# An antibody Fv against beta-ketoacyl synthase from Cutibacterium avidum

The starting design is an antibody Fv that lies across several strands and adjoining loops of beta-ketoacyl synthase from Cutibacterium avidum.

Target, possibly one domain of the enzyme: MVMTVRARGSKASWKVLAGDQIIGRLDRWITARGMRFYSAIAYHPTTGTPIRLEASSDMSERIELILRAWHDPESYTPHSPW

Starting design: VH: EVKLQQSGAELVKPGASVKLSCTASGFTSTQSYMHWVKQRPGQGLEWIGRIYLGNGNIKYDPKFQGKATITVDMYSNIAYLRLTSLTSEDTAVYYCGRQDLVDDDFLWGAGTTVTVSS VL: DIELTQSPSSVPVTLGESVSISCRSSTSDPLLAGNRFIYWFLQRPGQSPQLLIYYDSNRASGVSDRFSGSGSGTDFTLRISRVEAGDFGVYYCLQLSVTPHTFGSGTKLEIK

Modelled complex:
């Protein structure tokens, strides 16, 4: 099944959706030197737990990473005793 | 509009069990959690656990393992909190709270008072 | 487990003043601090809590723009401008980043 993935949001914060499902979120950060980068989380598809992903200056790359984590969350979930 | 209705107050004896209910009405999304929260008289809020409405996955605070059991009936849209082996320490108001991941809303029930009288 | 320490624990405020409430996480690990997963609630006397701020800095529907949230790393702040009578009660932060989820210790806003 092909899912339509889109980012919806304001100028600094977006929800990443696949159809009617939220699969992740993006936030834009600006460094003191004016460089933009995007932090990302993916939601775990069965628990809803946020999975923090590495930041990047490439928003589209972060959207793709969110989609990958949605489909394979165990590869992106850090081991946690808590 | 989603509303949460909680069951009525409970007056119970030590050692007994109670089952509290929280009924969701209106539109409900499966990408949401139902949380249970304890508040002792004059004290702050204490998280008990949550159940994911998408598949029933449950997490508890370790302090409530064995004390509390969270369940949901998806057919009736009722979430339950069962408390066992009641002591005076269980006297509190118990809230349900619904966290919606799609719209980021967090809606609270009015709470159910449980009084454990020795 | 993550502890959230709120300060001050109580603050008397005159109507029309501004006030800031702090919520600090016990962890220094950015992955665990949950800097965007901080929610703020107001519990007015005799009522259940009410959502004010979600996901760090977003106001819930119907919440006055007198309320604003911000955060950096492990420190989070709720600011209330021009305090009104309806703002008195106890404020709680909540982290929804990792389980077990934890509430802050609470800050009571009272008339003085």
């Amino acid at each position: 099944m092909v899912m339509t993935v889109r980012a919806r949001g304001s100028k600094a914060s977006w929800k990443v959706l696949a159809g009617d499902q939220i699969i992740g979120r993006l936030d834009r950060w600006i460094t003191a030197r004016g460089m933009r980068f995007y932090s990302a989380i993916a939601y775990h598809p069965t628990t809803g737990t946020p999975i923090r992903l590495e930041a990047s200056s490439d928003m589209s790359e972060r959207i793709e990473l969110i989609l990958r984590a949605w489909h394979d969350p165990e590869s992106y979930t850090p081991h946690s005793p808590w | 509009e989603v509303k949460l209705q909680q069951s009525g107050a409970e007056l119970v004896k030590p050692g007994a069990s109670v089952k509290l209910s929280c009924t969701a009405s209106g539109f409900t999304s499966t990408q949401s959690y139902m949380h249970w929260v304890k508040q002792r008289p004059g004290q702050g809020l204490e998280w008990i656990g949550r159940i994911y409405l998408g598949n029933g996955n449950i997490k508890y605070d370790p302090k409530f393992q064995g004390k509390a059991t969270i369940t949901v009936d998806m057919y009736s849209n009722i979430a339950y909190l069962r408390l066992t082996s009641l002591t005076s320490e269980d006297t509190a108001v118990y809230y349900c709270g619904r966290q919606d991941l799609v719209d980021d809303d967090f809606l609270w029930g009015a709470g159910t008072t449980v009084t454990v009288s020795s | 487990d993550i502890e959230l320490t709120q300060s001050p624990s109580s603050v008397p405020v005159t109507l029309g003043e501004s006030v800031s409430i702090s919520c600090r996480s016990s962890t220094s690990d950015p992955l665990l601090a949950g800097n965007r997963f901080i929610y703020w609630f107001l519990q007015r006397p005799g009522q259940s809590p009410q959502l004010l701020i979600y996901y760090d800095s977003n106001r819930a529907s119907g919440v006055s723009d007198r309320f604003s949230g911000s955060g950096s790393g492990t420190d989070f702040t709720l600011r209330i401008s021009r305090v009104e009578a309806g703002d008195f009660g106890v404020y709680y932060c909540l982290q929804l980043s990792v389980t077990p989820h934890t509430f802050g210790s609470g800050t009571k806003l009272e008339i003085k």

Numbering is sequential along each chain. Binder residues are labelled heavy or light, and unlabelled residues belong to the target. Every structure, gain, loss and neutral effect here is computed rather than measured.

CDR-H1 and CDR-H2 cover the T46 to T49 turn, with CDR-H1 also reaching Q21 and I22. CDR-H3 meets Y43 and the basic K15 and R25. The light chain lies over D27, I41, P50 and R52 and reaches W82. Each round is compared with the parent sequence, the best design up to that point.

## The T46 to T49 turn and the light-chain rim

Round 1 is heavy N57->K, at a CDR-H2 residue resting on T47. It is predicted to impair binding. The variant has no dependable pose, so it is only a guess that a long, charged side chain fits poorly here.

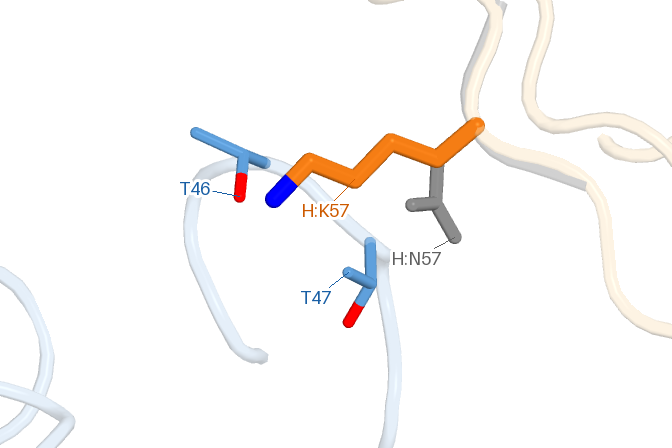
Heavy N57->K near T46 and T47, with the old side chain gray, the new one orange and target residues blue. These views use one predicted model apiece and draw its polar contacts as dashes; the discussion ignores those that don't recur across predictions.

Round 2 pairs heavy Y33->F with heavy N55->L. The tyrosine packs on G48 and hydrogen-bonds to the backbone from T47 to T49, while the asparagine packs on T46 and bonds to its backbone. The pair is predicted to improve binding and enters the parent sequence. Both new residues keep the packing without those bonds, and light Y54 and light D56 gain hydrogen bonds to the R8 backbone and S13, respectively. Nonpolar cover may suit this turn, though neither replacement is tested alone.

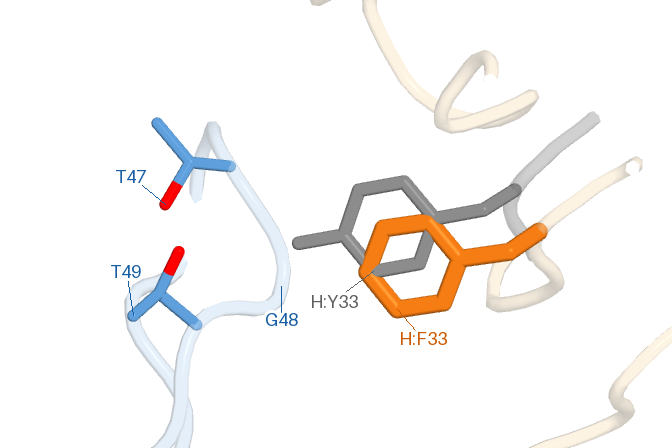
Heavy Y33->F beside T47, G48 and T49.

Round 3 combines heavy F33->K, heavy N57->G, light D29->R and light N35->T. The heavy residues pack on G48 and T47, while the light ones, in CDR-L1, make no lasting contact. The variant ranks far lower, with no reliable pose. Stripping cover from the turn is one possible cause.

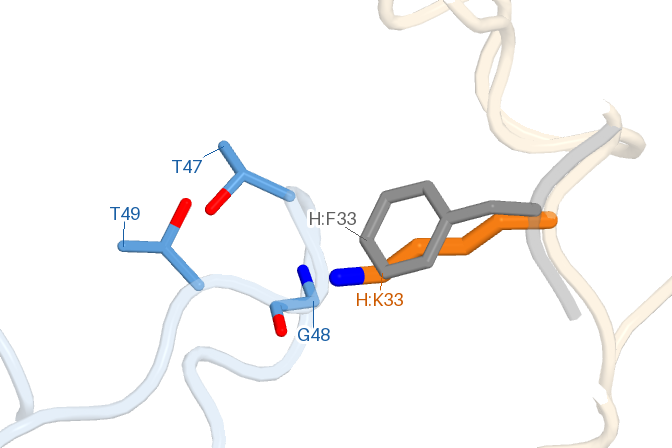
Heavy F33->K overlaid on the parent pose near T47, G48 and T49.

Round 4 tries light D29->S alone, where the aspartate has no stable target contact. This is predicted to diminish binding sharply, and the pose becomes uncertain. Contacts don't explain it, but the aspartate might help shape CDR-L1.

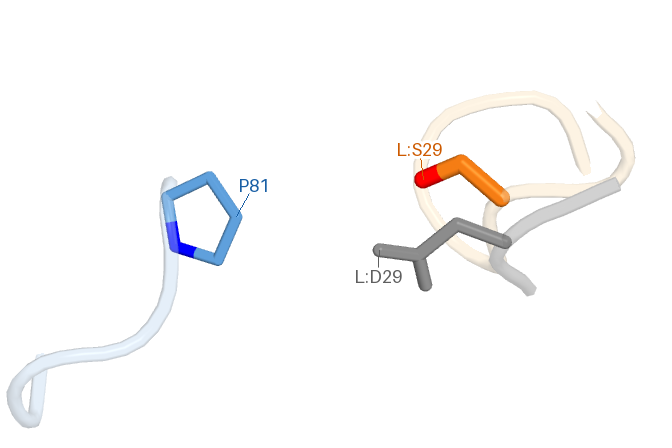
Light D29->S overlaid on the parent pose near P81.

In round 5, heavy L55->W replaces the leucine on T46, and light D56->R replaces a CDR-L2 aspartate that bonds to S13 and sits near the like-charged D27. Together they are predicted to be severely damaging. No trustworthy pose emerges to show whether bulk or reversed charge is responsible.

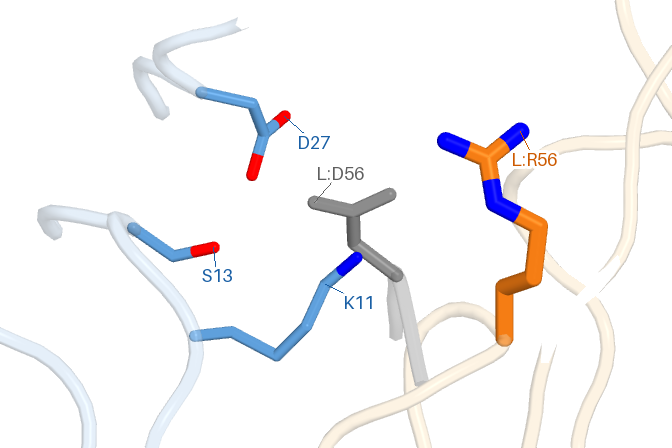
Light D56->R overlaid on the parent pose near K11, S13 and D27.

## CDR-H3 and the flanking light-chain loops

Round 6 makes heavy F33->I, heavy D104->I, light D56->N and light R59->K. The original residues respectively pack on G48, form salt bridges with K15 and R25, bond to S13, and graze R8. The set is predicted to impair binding greatly, and the model cannot place the Fv with confidence. Isoleucine cannot form salt bridges, which may contribute.

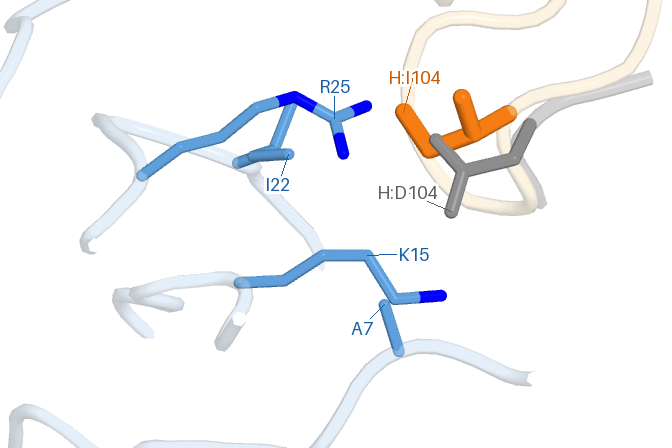
Heavy D104->I overlaid on the parent pose near A7, K15, I22 and R25.

Round 7 tests heavy D104->W with light L31->V, light S57->W and light S61->W. Besides the aspartate's salt bridges, the old contacts are a backbone hydrogen bond from light L31 to R52 and a faint touch of light S61 on R8. Light S57 has no steady partner. This combination ranks much lower. With no settled pose, the loss cannot be assigned to any one replacement.

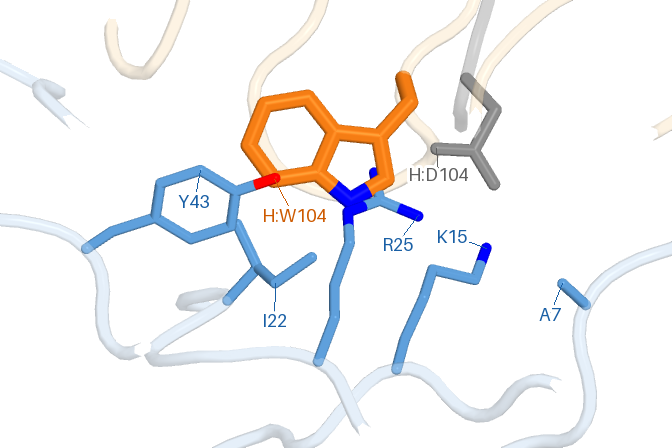
Heavy D104->W overlaid on the parent pose near A7, K15, I22, R25 and Y43.

Round 8 brings heavy R50->L, heavy V102->A, light L32->R and light Y54->K. Heavy R50 brushes T47 and T49, and heavy V102 packs on I22 while its backbone bonds to K15. Light L32 brushes R52, and the framework residue light Y54 bonds to the R8 backbone. A large drop in binding is predicted, without a dependable pose. Added positive charge near this basic surface could be unwelcome, as could reduced packing on I22.

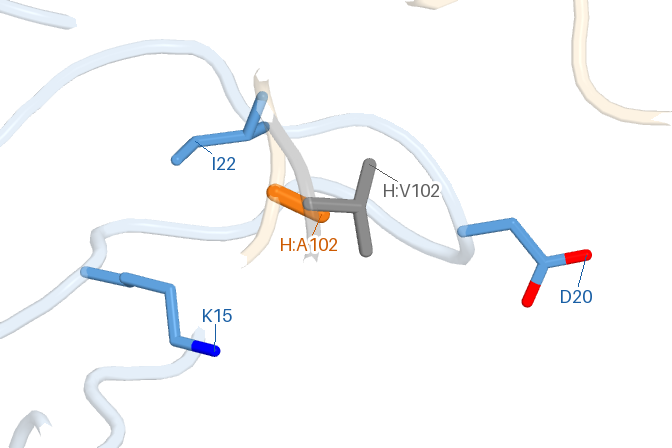
Heavy V102->A overlaid on the parent pose near K15, D20 and I22.

Round 9 is light N35->S, at a position with no persistent target contact. It is predicted to diminish binding and leaves the pose in doubt. The contacts offer no explanation.

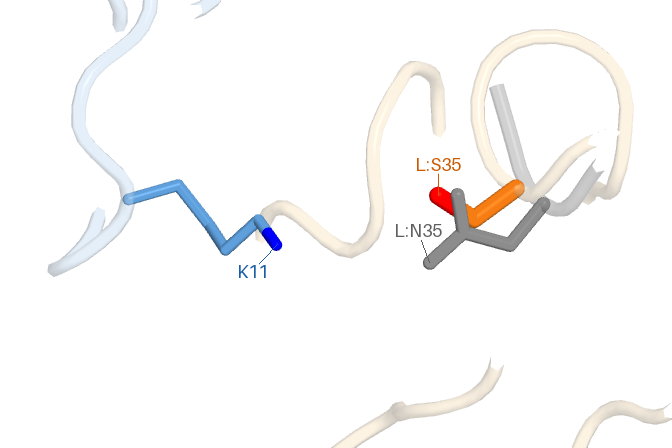
Light N35->S overlaid on the parent pose near K11.

## CDR-H2 and neighbouring surfaces

Round 10 tries heavy G54->R, where the glycine has no regular partner on the target. It is predicted to boost binding and joins the parent sequence. The arginine just reaches Q21, P45 and W70, while the bonds from light Y54 and light D56 disappear. Its length may bridge an open gap, though such faint contacts are a thin explanation.

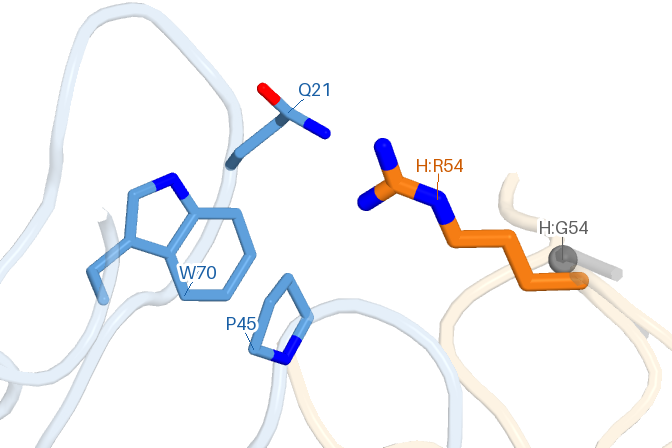
Heavy G54->R among Q21, P45 and W70.

Round 11 combines heavy Y52->N, heavy L55->N, light G34->S and light S97->T. Heavy Y52 lies along T46, T47 and G48, and heavy L55 rests on T46. Light G34 has no steady contact, and light S97 skims P50 and R52. The result ranks far lower and has no reliable pose. Small polar residues plausibly leave the turn poorly covered.

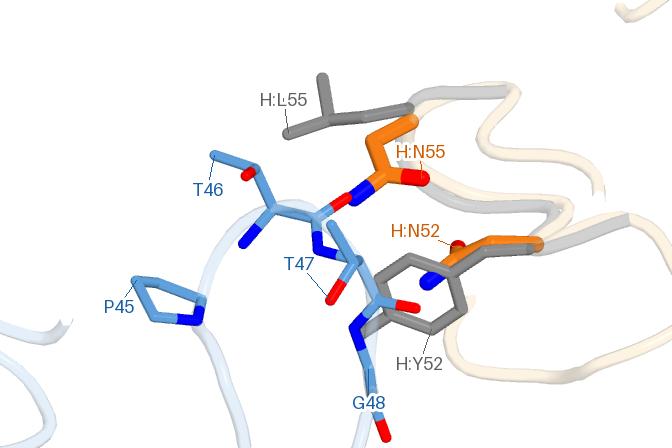
Heavy Y52->N and heavy L55->N overlaid on the parent pose along P45 to G48.

Round 12 pairs heavy D104->L, at the aspartate bridging K15 and R25, with light A33->R, at an alanine without a lasting contact. These are predicted to be highly damaging, and the placement is uncertain. As with isoleucine, an aliphatic side chain may serve the basic patch poorly, but neither is tested alone.

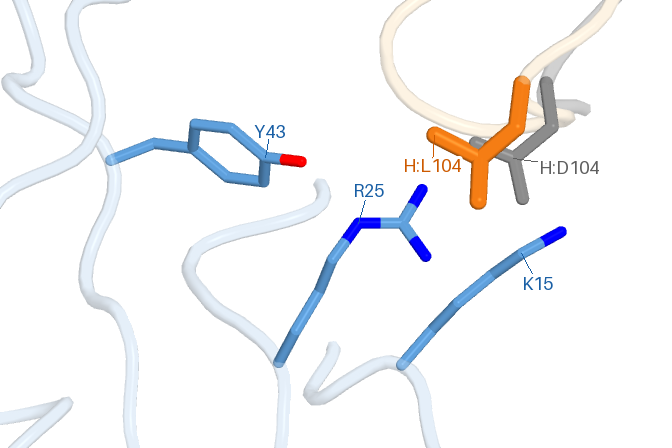
Heavy D104->L overlaid on the parent pose near K15, R25 and Y43.

Round 13 is heavy Y52->W, enlarging the ring that spans T46 to G48. The variant ranks lower. Tryptophan keeps T47 and G48 but loses T46, suggesting that tyrosine matches the turn's shape better.

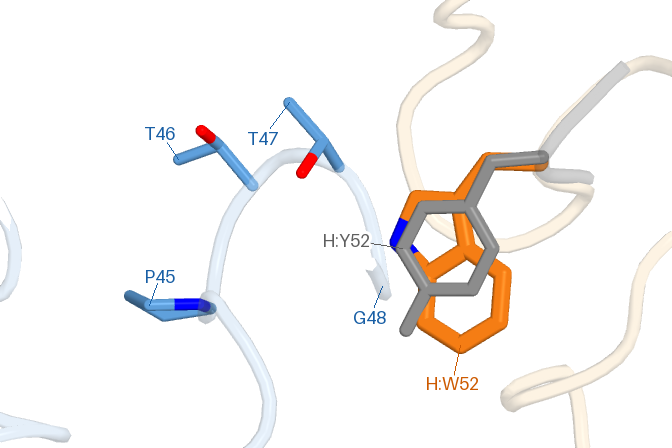
Heavy Y52->W along P45 to G48.

## The light-chain face and the basic patch

Round 14 makes heavy N57->L, light R36->H, light F37->W and light S97->V. Heavy N57 packs on T47, light R36 forms a salt bridge with D27, light F37 covers I41 and P50, and light S97 grazes P50 and R52. The set is predicted to impair binding. The leucine adds T46 and the tryptophan adds Y43, but the histidine holds no contact and the valine only brushes P50. Losing the salt bridge may outweigh the extra packing in this pose.

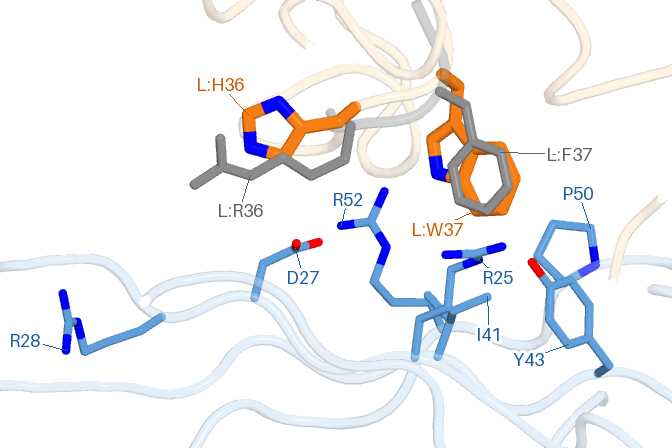
Light F37->W and light R36->H near R25, D27, I41, Y43, P50 and R52.

Round 15 tries light G34->R, at a CDR-L1 glycine with no stable target contact. It is predicted to be advantageous and is carried forward. The pose shifts, with the arginine hydrogen-bonding to the R52 backbone. Light N35 also bonds to R52, light L31 packs on P81 and heavy R54 on Q21, while the salt bridges from heavy D104 to K15 and light R36 to D27 are lost. The arginine probably helps anchor CDR-L1 at the end of the R52 strand.

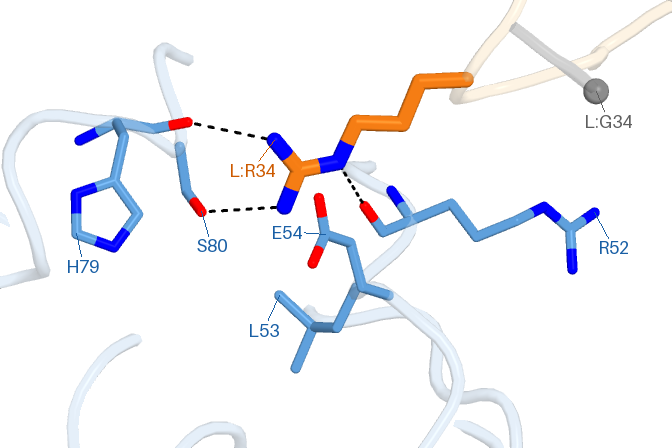
Light G34->R in the new pose near R52, L53, E54, H79 and S80.

Round 16 combines light R36->Q, light Y54->F, light L96->V and light V98->Y. Light R36 now sits near the like-charged R52, and the others have no steady contact. The group is predicted to improve binding and enters the parent sequence. The glutamine grazes R52 and the phenylalanine packs on R25. In CDR-L3, the valine brushes T49 and P50, and the tyrosine brushes P78. Heavy D104 regains K15, while heavy N57 leaves T47. Relieved repulsion and new aromatic packing may both contribute.

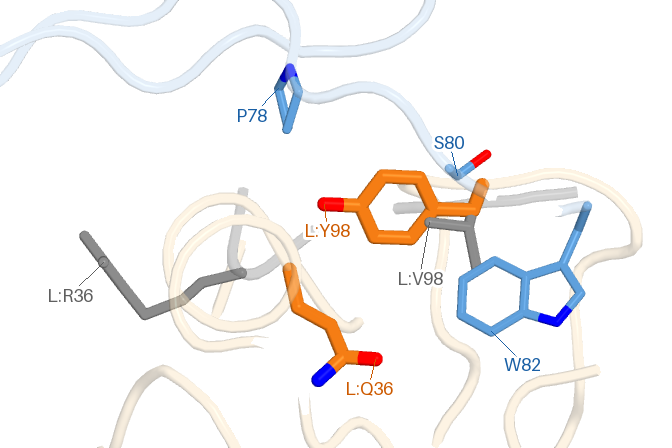
Light R36->Q and light V98->Y in the new pose, with P78, S80 and W82.

Round 17 makes heavy R50->D, heavy D104->W, light L31->Q and light S97->G. Heavy R50 bonds to the T47 backbone, and heavy D104 pairs with K15 and R25. Light L31 skims P78, and light S97 skims T49 and P50. The variant ranks higher and becomes the parent sequence. The tryptophan packs on A7, K15 and R25 and hydrogen-bonds to Y43, while heavy D103 takes over the K15 salt bridge. The new aspartate and glutamine make no lasting contact, and the glycine keeps the serine's faint ones. An indole can lie well against long basic side chains, but the contrast with round 7 suggests that pose and accompanying replacements matter.

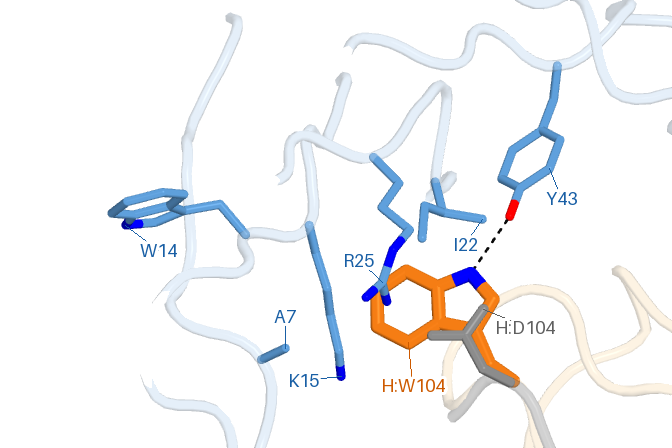
Heavy D104->W among A7, K15, I22, R25 and Y43.

Round 18 pairs heavy W104->D with light Q36->I. The tryptophan lies on A7, K15 and R25 and bonds to Y43, and the glutamine's backbone bonds to R52. The pair is predicted to be tolerated, ranking about level, so the parent sequence stays. The aspartate restores salt bridges to K15 and R25, heavy D103 loses its own, and the isoleucine keeps the backbone bond. Charge pairing and aromatic packing may be comparable options here, although the light-chain replacement could mask a difference.

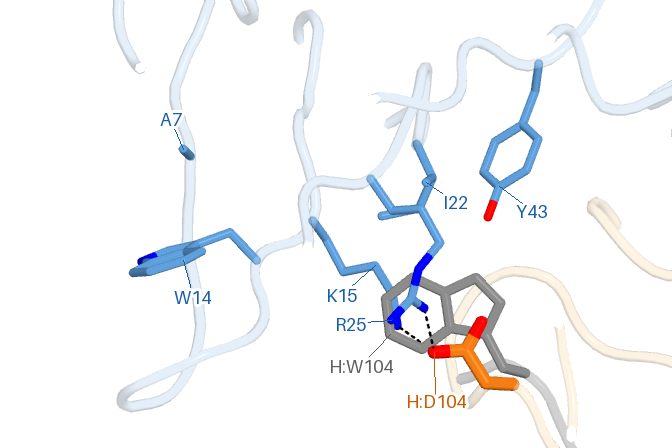
Heavy W104->D among A7, K15, I22, R25 and Y43.

## The complex and what this target wants

The best design comes from round 17. It ranks far higher than the start, and its interface is predicted with confidence.

Final design: VH: EVKLQQSGAELVKPGASVKLSCTASGFTSTQSFMHWVKQRPGQGLEWIGDIYLRLGNIKYDPKFQGKATITVDMYSNIAYLRLTSLTSEDTAVYYCGRQDLVDWDFLWGAGTTVTVSS VL: DIELTQSPSSVPVTLGESVSISCRSSTSDPQLARNQFIYWFLQRPGQSPQLLIFYDSNRASGVSDRFSGSGSGTDFTLRISRVEAGDFGVYYCLQVGYTPHTFGSGTKLEIK

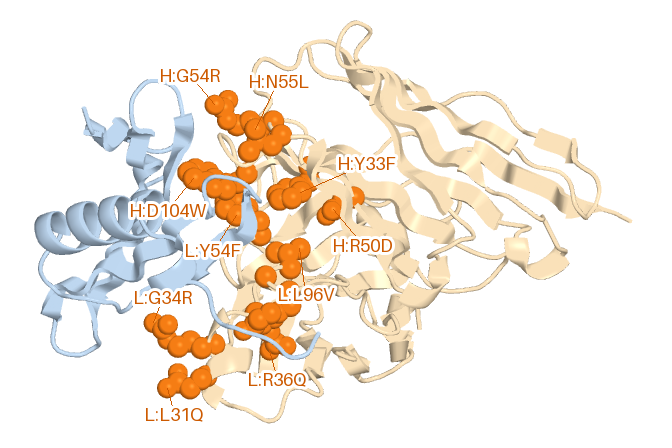
The whole final complex, with the target pale blue, the binder pale orange and side chains that differ from the start as orange spheres.

The predictions favor close aromatic and aliphatic cover on T46 to G48 from heavy F33, heavy Y52 and heavy L55. Beside them, polar heavy Q31 and heavy R54 engage Q21, while heavy L101 and heavy V102 pack on Y43 and I22. At K15 and R25, they favor aspartate at heavy 104, or tryptophan there with heavy D103 supplying the charge.

On the light chain, they favor hydrogen bonding around R52, with light R34 as an individually supported gain and an uncharged residue at light 36 in the shifted pose. Aromatics carry much of the rest: light F37 on I41 and P50, light F54 and light Y55 on R25, and light Y98 on P78, S80 and W82.

The predictions argue against tryptophan at heavy 52, lysine at heavy 57, and serine at light 29 or light 35, even where the original residue shows no steady contact. Aliphatic residues at heavy 104 also look unpromising, though that evidence comes only from combined replacements.